An antibody that binds along exposed helices has to satisfy two kinds of chemistry at once, pairing with acidic and basic side chains while covering the nonpolar surface between them. The site considered here, on a signal transduction histidine kinase dimerisation/phosphoacceptor domain-containing protein from an Acidobacteriota bacterium, posed this problem for a series of antibody Fv variants. All structures and effects on binding were computed from a prediction model's assessment of the interface, and none was measured.

The target sequence was: MLQPTSKGMSVDEPTDFRRLFHDLRNHLGVILSNAELLKDRAEKAGDEKVRSRAVQIEEGVFKALATANEIRSNLKTPE

The starting design was: VH: EVQLVQSGAEVKKPGESLKISCKGSGYQFEYAYIGWVRQMPGKGLEWMGLIDPVESDTEYSPSFQGQVTISADKSITTAYLQWSSLKASDTAMYYCARLLGKYNIPADSWGQGTLVTVSS VL: DIVMTQTPLSSPVTLGQPASISCRSSQSLVDSYGIIALSWLQQRPGQPPRLLIYEASDQRSGVPDRFSGSGAGTDFTLKISRVEAEDVGVYYCMQGLQQPVTFGGGTKVEIK

The two are predicted to dock like this:
Amino acid sequence: MLQPTSKGMSVDEPTDFRRLFHDLRNHLGVILSNAELLKDRAEKAGDEKVRSRAVQIEEGVFKALATANEIRSNLKTPE
Amino acid sequence: EVQLVQSGAEVKKPGESLKISCKGSGYQFEYAYIGWVRQMPGKGLEWMGLIDPVESDTEYSPSFQGQVTISADKSITTAYLQWSSLKASDTAMYYCARLLGKYNIPADSWGQGTLVTVSS
Amino acid sequence: DIVMTQTPLSSPVTLGQPASISCRSSQSLVDSYGIIALSWLQQRPGQPPRLLIYEASDQRSGVPDRFSGSGAGTDFTLKISRVEAEDVGVYYCMQGLQQPVTFGGGTKVEIK
């Protein structure tokens, strides 16, 4: 236990899915926040093409988050 | 349009409990954090903490840990700030703010504030 | 905690003249992507805070161009090029780099 500086994840254990899932949601959250800020800058600049692409990125993130939540739900309560 | 609408002003006595609310609309509530900010009369802004409404995961400023409870009900897109026993020193304006993530994200939308007055 | 030190405490200004507000952080506010996690808020009398500037220099949409932000690392400035009556209020810097979020002490801009 002499190298506490590494936080590698093992995927062999059930708790690894919870951690991976949490990390995925956080990564998507970062993408969403940047898309919101790009949209704000595009609105300030009057750049409709960039604004439209930022909206599309947001929509993609929302779909990815919804899918991730559905996967988590099925793992917790199998049907 | 993103909106945060807070519950109305409260006048309470020391020792009473209180729960104030912040209702979000115009965005996907579960994908953003809600933070709480205190402003004592005539003073600056103080960060109290935040909540991830999906995980119900809270993070408190050290000064407020154990002093208040932050919670959320995503089914009605509402965050809460709660005291079990108010003190006169809790007299302040309380704001909620939206954060799209925990870090590097501005507080881009703010509630109108809830004035809490605690006096005999 | 990251300490945010804001000066001046009060900035009385003649209408139409510039105002300049300084904010210093106890550590760099640059994240691992090179983004500066520094925001400026305006609080008009009797109103909630309002986001003016994010990432040190990016104006929020709908904010007048007379508001500008600058700075890097630990030293930041908010400027109002020509103060108008509606600019009266208290201005705060805010760091969003790490929890807990921290604010500067505020600068009251007022008309003299």

Numbering runs sequentially along each chain. Binder residues are marked heavy or light, and unmarked residues belong to the target. Each mutant was made from the running best, initially the starting design, and compared with it.

The first mutant combined light Q59Y and light R60K in CDR-L2. The glutamine had hydrogen-bonded to K44 and lain against it, while the arginine formed a salt bridge with D40. The pair was disfavored by the calculation. No reliable pose emerged, so the loss could not be traced to either edit.

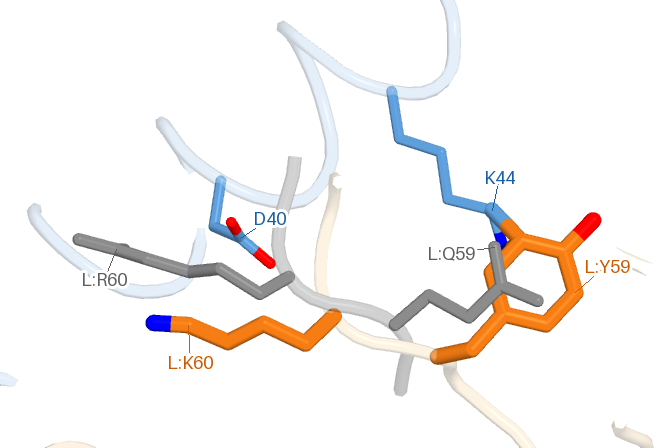
Light Q59Y and light R60K beside target D40 and K44, with old side chains in gray, new ones in orange and target residues in blue. In every panel, a dashed line is a polar contact in that particular model; the text goes by what most predictions agree on, which may be fewer bonds.

Heavy D52Y, in CDR-H2, replaced an aspartate that had formed a salt bridge with R25. Predicted affinity hardly moved, and the edit was not kept. The tyrosine rested against R25, while heavy E55 and heavy D57 took over the charge pairing. Neighboring acids thus appeared able to compensate, although some contacts elsewhere were lost.

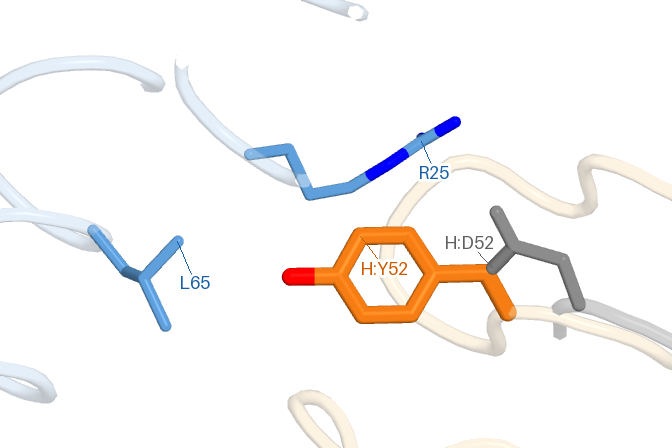
Heavy D52Y with target R25 and L65.

Heavy E55R in CDR-H2 was next paired with light R60Y. The original residues had made salt bridges with R72 and D40, respectively. This mutant was predicted to impair binding and was set aside. Its placement was uncertain, but giving up complementary charges at both ends of the site was a plausible cause.

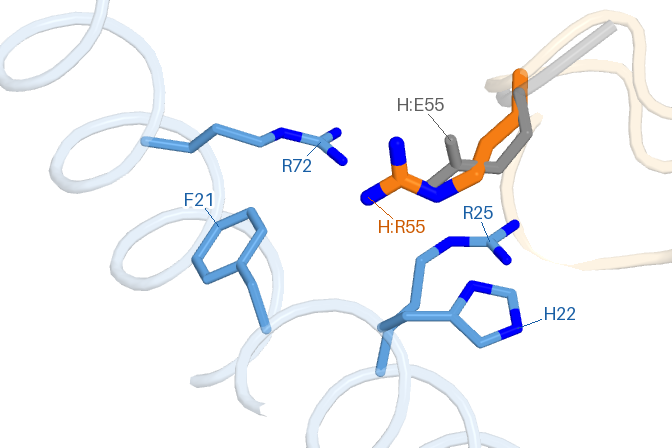
Heavy E55R, laid onto the earlier design's pose, with target F21, H22, R25 and R72.

In CDR-H1, heavy E30A shortened a residue linked to R25 by a backbone hydrogen bond. The calculation was indifferent to it, and the glutamate stayed. The alanine only grazed R25, suggesting that neither the bond nor the acidic side chain contributed much.

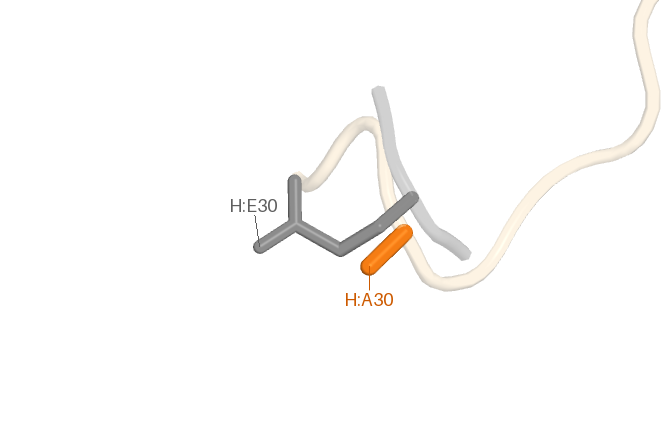
Heavy E30A, with no target residue near enough to be drawn.

Another mutant exchanged two tyrosines through heavy Y33Q and light Y54R. The first, in CDR-H1, had only brushed N26; the second, in the framework, had lain against L37 and D40 and hydrogen-bonded to the latter. Predicted affinity fell, and both tyrosines were retained. The complex could not be modelled with confidence. An arginine may have been a poor substitute for a ring covering L37, but its effect was not isolated.

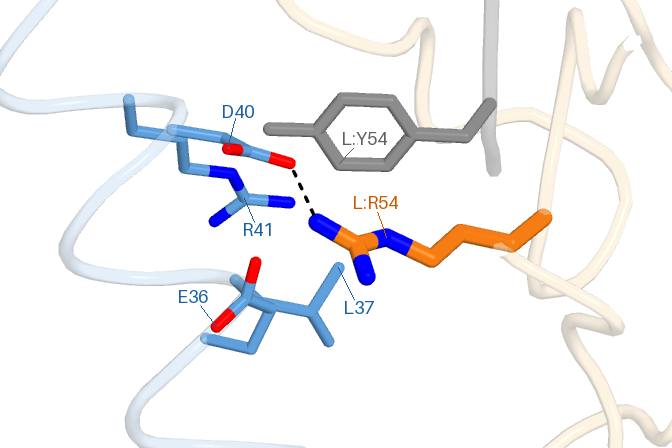
Light Y54R with target E36, L37, D40 and R41.

Light Q59E placed an acid where glutamine had hydrogen-bonded to K44. Modelled binding stayed about level, leaving the starting design in place. Rather than pairing with the lysine, the new residue made a backbone hydrogen bond with R41, and light S61 lost a hydrogen bond to D40. A nearby opposite charge evidently did not guarantee a salt bridge.

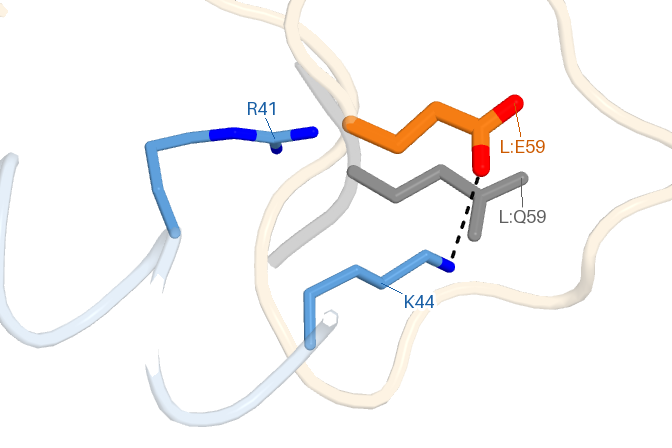
Light Q59E with target R41 and K44.

Heavy Q28R and heavy V54L enlarged a CDR-H1 residue that touched F62 and a CDR-H2 residue that touched R25. Together they were predicted to improve binding, and this mutant became the running best. The arginine stayed against F62 and added a salt bridge with target E59, while the leucine kept the contact with R25; heavy E30 lost its backbone hydrogen bond. Either the new charge pair or fuller packing could have been responsible.

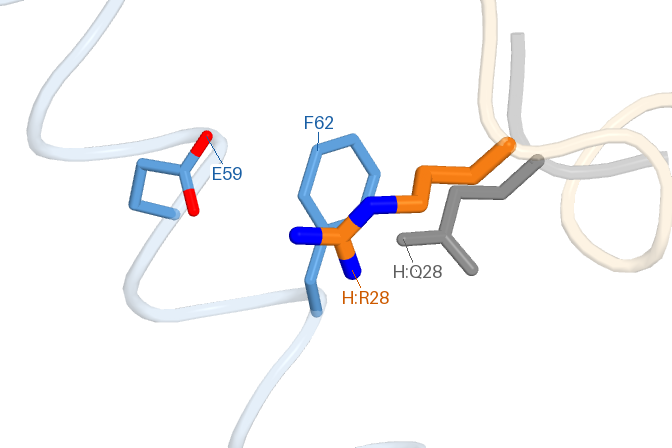
Heavy Q28R with target E59 and F62.

Light R60K was then made alone, at the arginine that paired with D40. Predicted affinity was essentially unchanged, so the arginine remained. Lysine preserved both the packing and the salt bridge, suggesting that either cation would serve. This cast suspicion on light Q59Y in the first mutant, although the backgrounds differed.

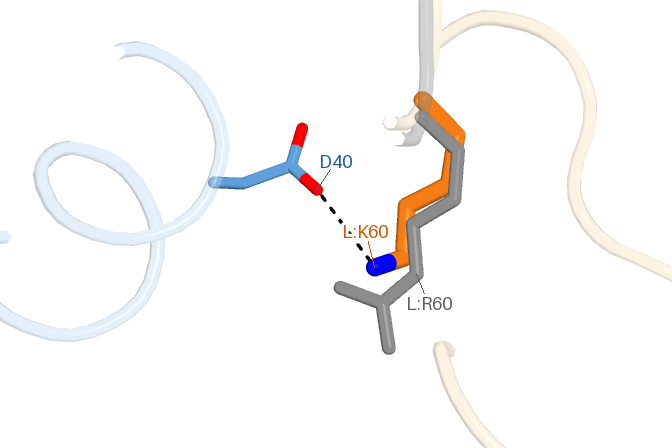
Light R60K with target D40.

Heavy Y31S was combined with light S61N. The CDR-H1 tyrosine had covered F62 and L65, and the CDR-L2 serine had hydrogen-bonded to D40 and touched E43. The mutant was expected to be a far weaker binder and was dropped. No trustworthy structure was available to explain this. Stripping a ring from a nonpolar patch was a likely cost, though the asparagine might also have disturbed the bonding to D40.

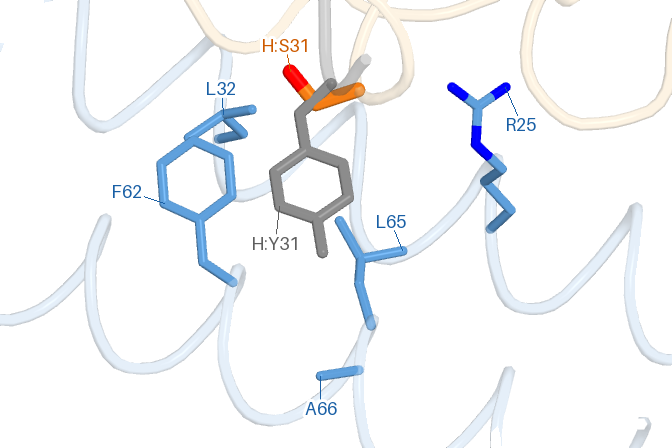
Heavy Y31S with target R25, L32, F62, L65 and A66.

Heavy E55R appeared again, now with light E55I in CDR-L2. In the running best, the heavy-chain glutamate bridged to both R25 and R72, whereas the light-chain glutamate scarcely reached L37. The combination was predicted to diminish binding and was not kept. The new arginine lay close to R18 and R72, the isoleucine made no lasting contact, and heavy P106 came away from L37. Repulsion between like charges probably outweighed the contacts gained elsewhere with H27, L32 and N69, consistent with the earlier mutant carrying this reversal.

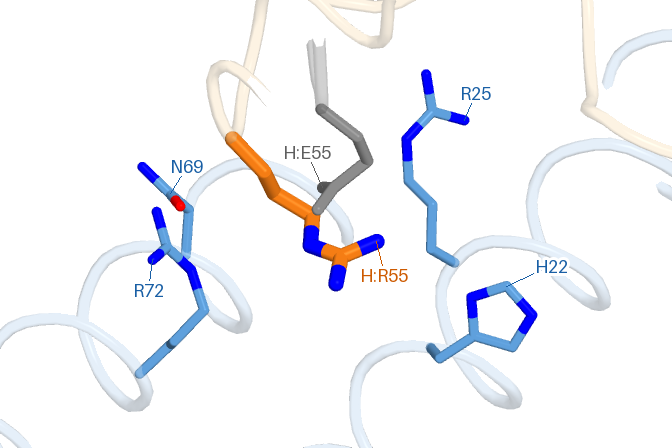
Heavy E55R with target H22, R25, N69 and R72.

In CDR-H3, heavy P106I replaced a proline that rested against L37. Predicted affinity rose sharply, and the edit was carried forward. The isoleucine also lay against L37, while heavy Y103 gained contact with N26 and heavy L100 lost contact with S33. These shifts alone did not explain so large an effect. A branched aliphatic side chain may have fitted the leucine more closely, or removing proline may have let the loop settle differently.

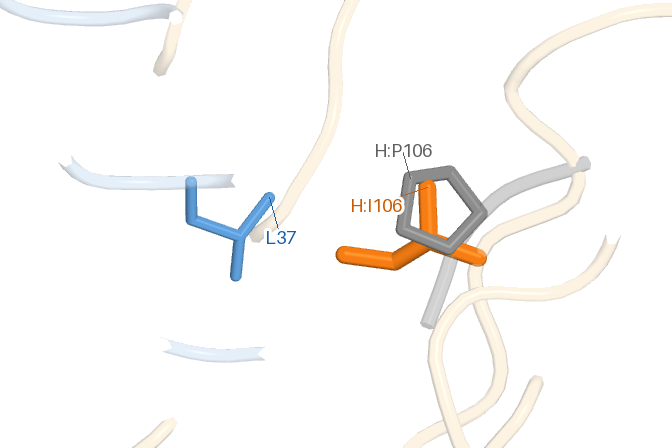
Heavy P106I with target L37.

The next mutant carried heavy Y33P, light D58E and light R60K. The tyrosine by now leaned on R25, while the CDR-L2 aspartate and arginine formed salt bridges with R41 and D40, respectively. The calculation disfavored the set, and the running best stood. Both light-chain bridges survived, and heavy E55 gained one with R25, but the proline had no stable contact with the target. Loss of the tyrosine's packing was therefore a possible cause.

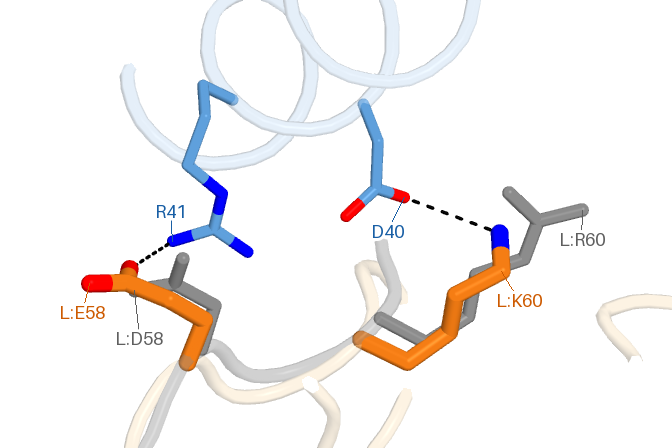
Light R60K and light D58E with target D40 and R41.

Light D58E by itself lengthened the acid that lay against R41 and paired with its charge. It made no appreciable difference to predicted binding and was not adopted. The glutamate held the salt bridge without the packing. Since both conservative light-chain edits had been tolerated singly, heavy Y33P seemed the likeliest liability in the preceding combination, although it was never tested alone.

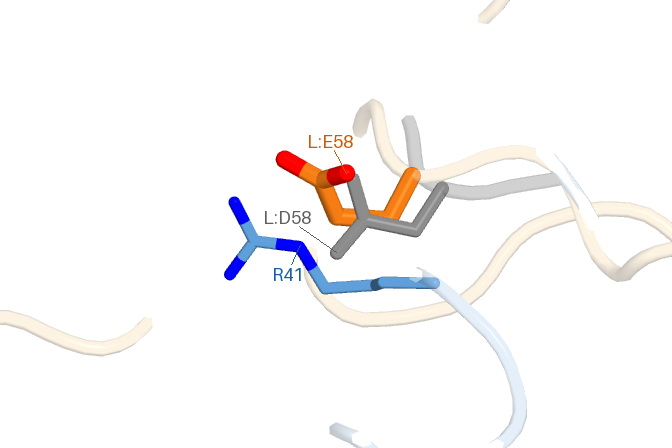
Light D58E with target R41.

Heavy R28F and heavy Y31T together moved an aromatic ring along CDR-H1. At this stage the arginine touched only F62, and the tyrosine spanned F62 and L65. Predicted affinity fell steeply, and neither edit was retained. The phenylalanine met target E59 and F62, and the threonine met L32 and F62 but did not reach L65; heavy Y103 also left N26. As with serine, a small residue at heavy position 31 accompanied a large loss, suggesting that the ring mattered at that particular place.

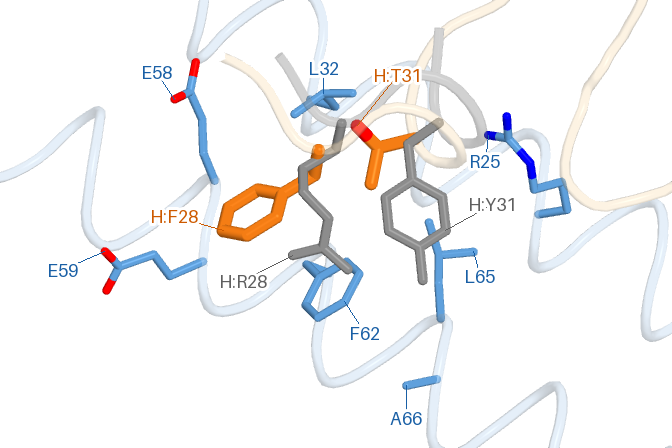
Heavy Y31T and heavy R28F with target residues including L32, E59, F62 and L65.

Heavy A32F and heavy Y33P in CDR-H1 were combined with heavy Y103H in CDR-H3. The alanine had made no steady contact, while the tyrosines had touched R25 and N26, respectively. This mutant was predicted to boost binding and became the running best. The phenylalanine reached L32, E36 and F62, the histidine lay against V30, and the proline again had no persistent partner. Heavy Y31 gained a backbone hydrogen bond to R25, heavy E55 packed against that arginine, and heavy L100 returned to S33. New aromatic coverage plausibly outweighed any cost of the proline, but the contributions could not be separated.

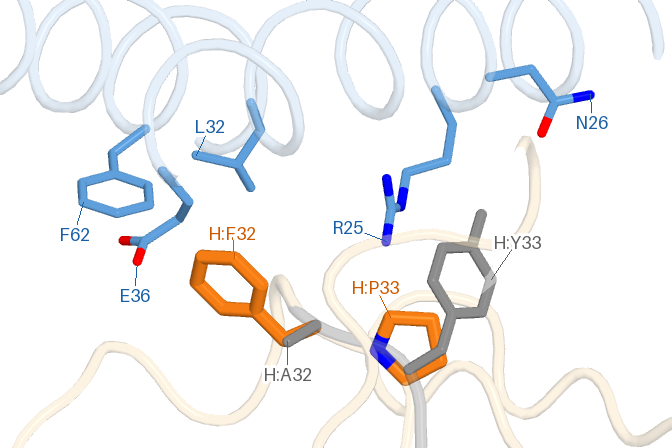
Heavy A32F and heavy Y33P with target R25, N26, L32, E36 and F62.

That mutant was the best of the series and was expected to be a far stronger binder than the starting design. It carried heavy Q28R, A32F, Y33P, V54L, Y103H and P106I, with the light chain unchanged.

Its sequence was: VH: EVQLVQSGAEVKKPGESLKISCKGSGYRFEYFPIGWVRQMPGKGLEWMGLIDPLESDTEYSPSFQGQVTISADKSITTAYLQWSSLKASDTAMYYCARLLGKHNIIADSWGQGTLVTVSS VL: DIVMTQTPLSSPVTLGQPASISCRSSQSLVDSYGIIALSWLQQRPGQPPRLLIYEASDQRSGVPDRFSGSGAGTDFTLKISRVEAEDVGVYYCMQGLQQPVTFGGGTKVEIK

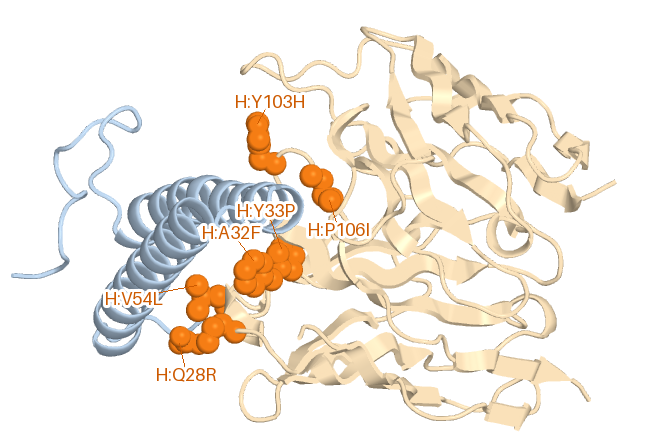
The whole final complex, with the target in pale blue, the binder in pale orange and side chains that differ from the start as orange spheres.

Taken together, the predictions favored substantial nonpolar side chains over the target's hydrophobic patches. The clearest case was isoleucine at heavy 106 against L37, a residue also covered by heavy L100 and light Y54. Around L32, F62 and L65, the preferred design placed aromatic rings at heavy 31 and 32, flanked by arginine at heavy 28. Those preferences, like leucine at heavy 54 and histidine at heavy 103, rested on combined edits.

Around this packing, the predictions favored complementary charge: acids at heavy 52 and 55 for R25 and R72, heavy R98 for E36, acids at light 58 and 65 for R41 and K44, and a cation at light 60 for D40, supported by hydrogen bonds from light Y54 and light S61. Single charge-preserving swaps at light 58 and 60 were tolerated without predicted gain, as was losing the acid at heavy 52 when its neighbors took over. The changes to avoid, each seen only in combination, were a small residue at heavy 31, arginine at heavy 55 or light 54, tyrosine at light 59 or 60, and possibly asparagine at light 61.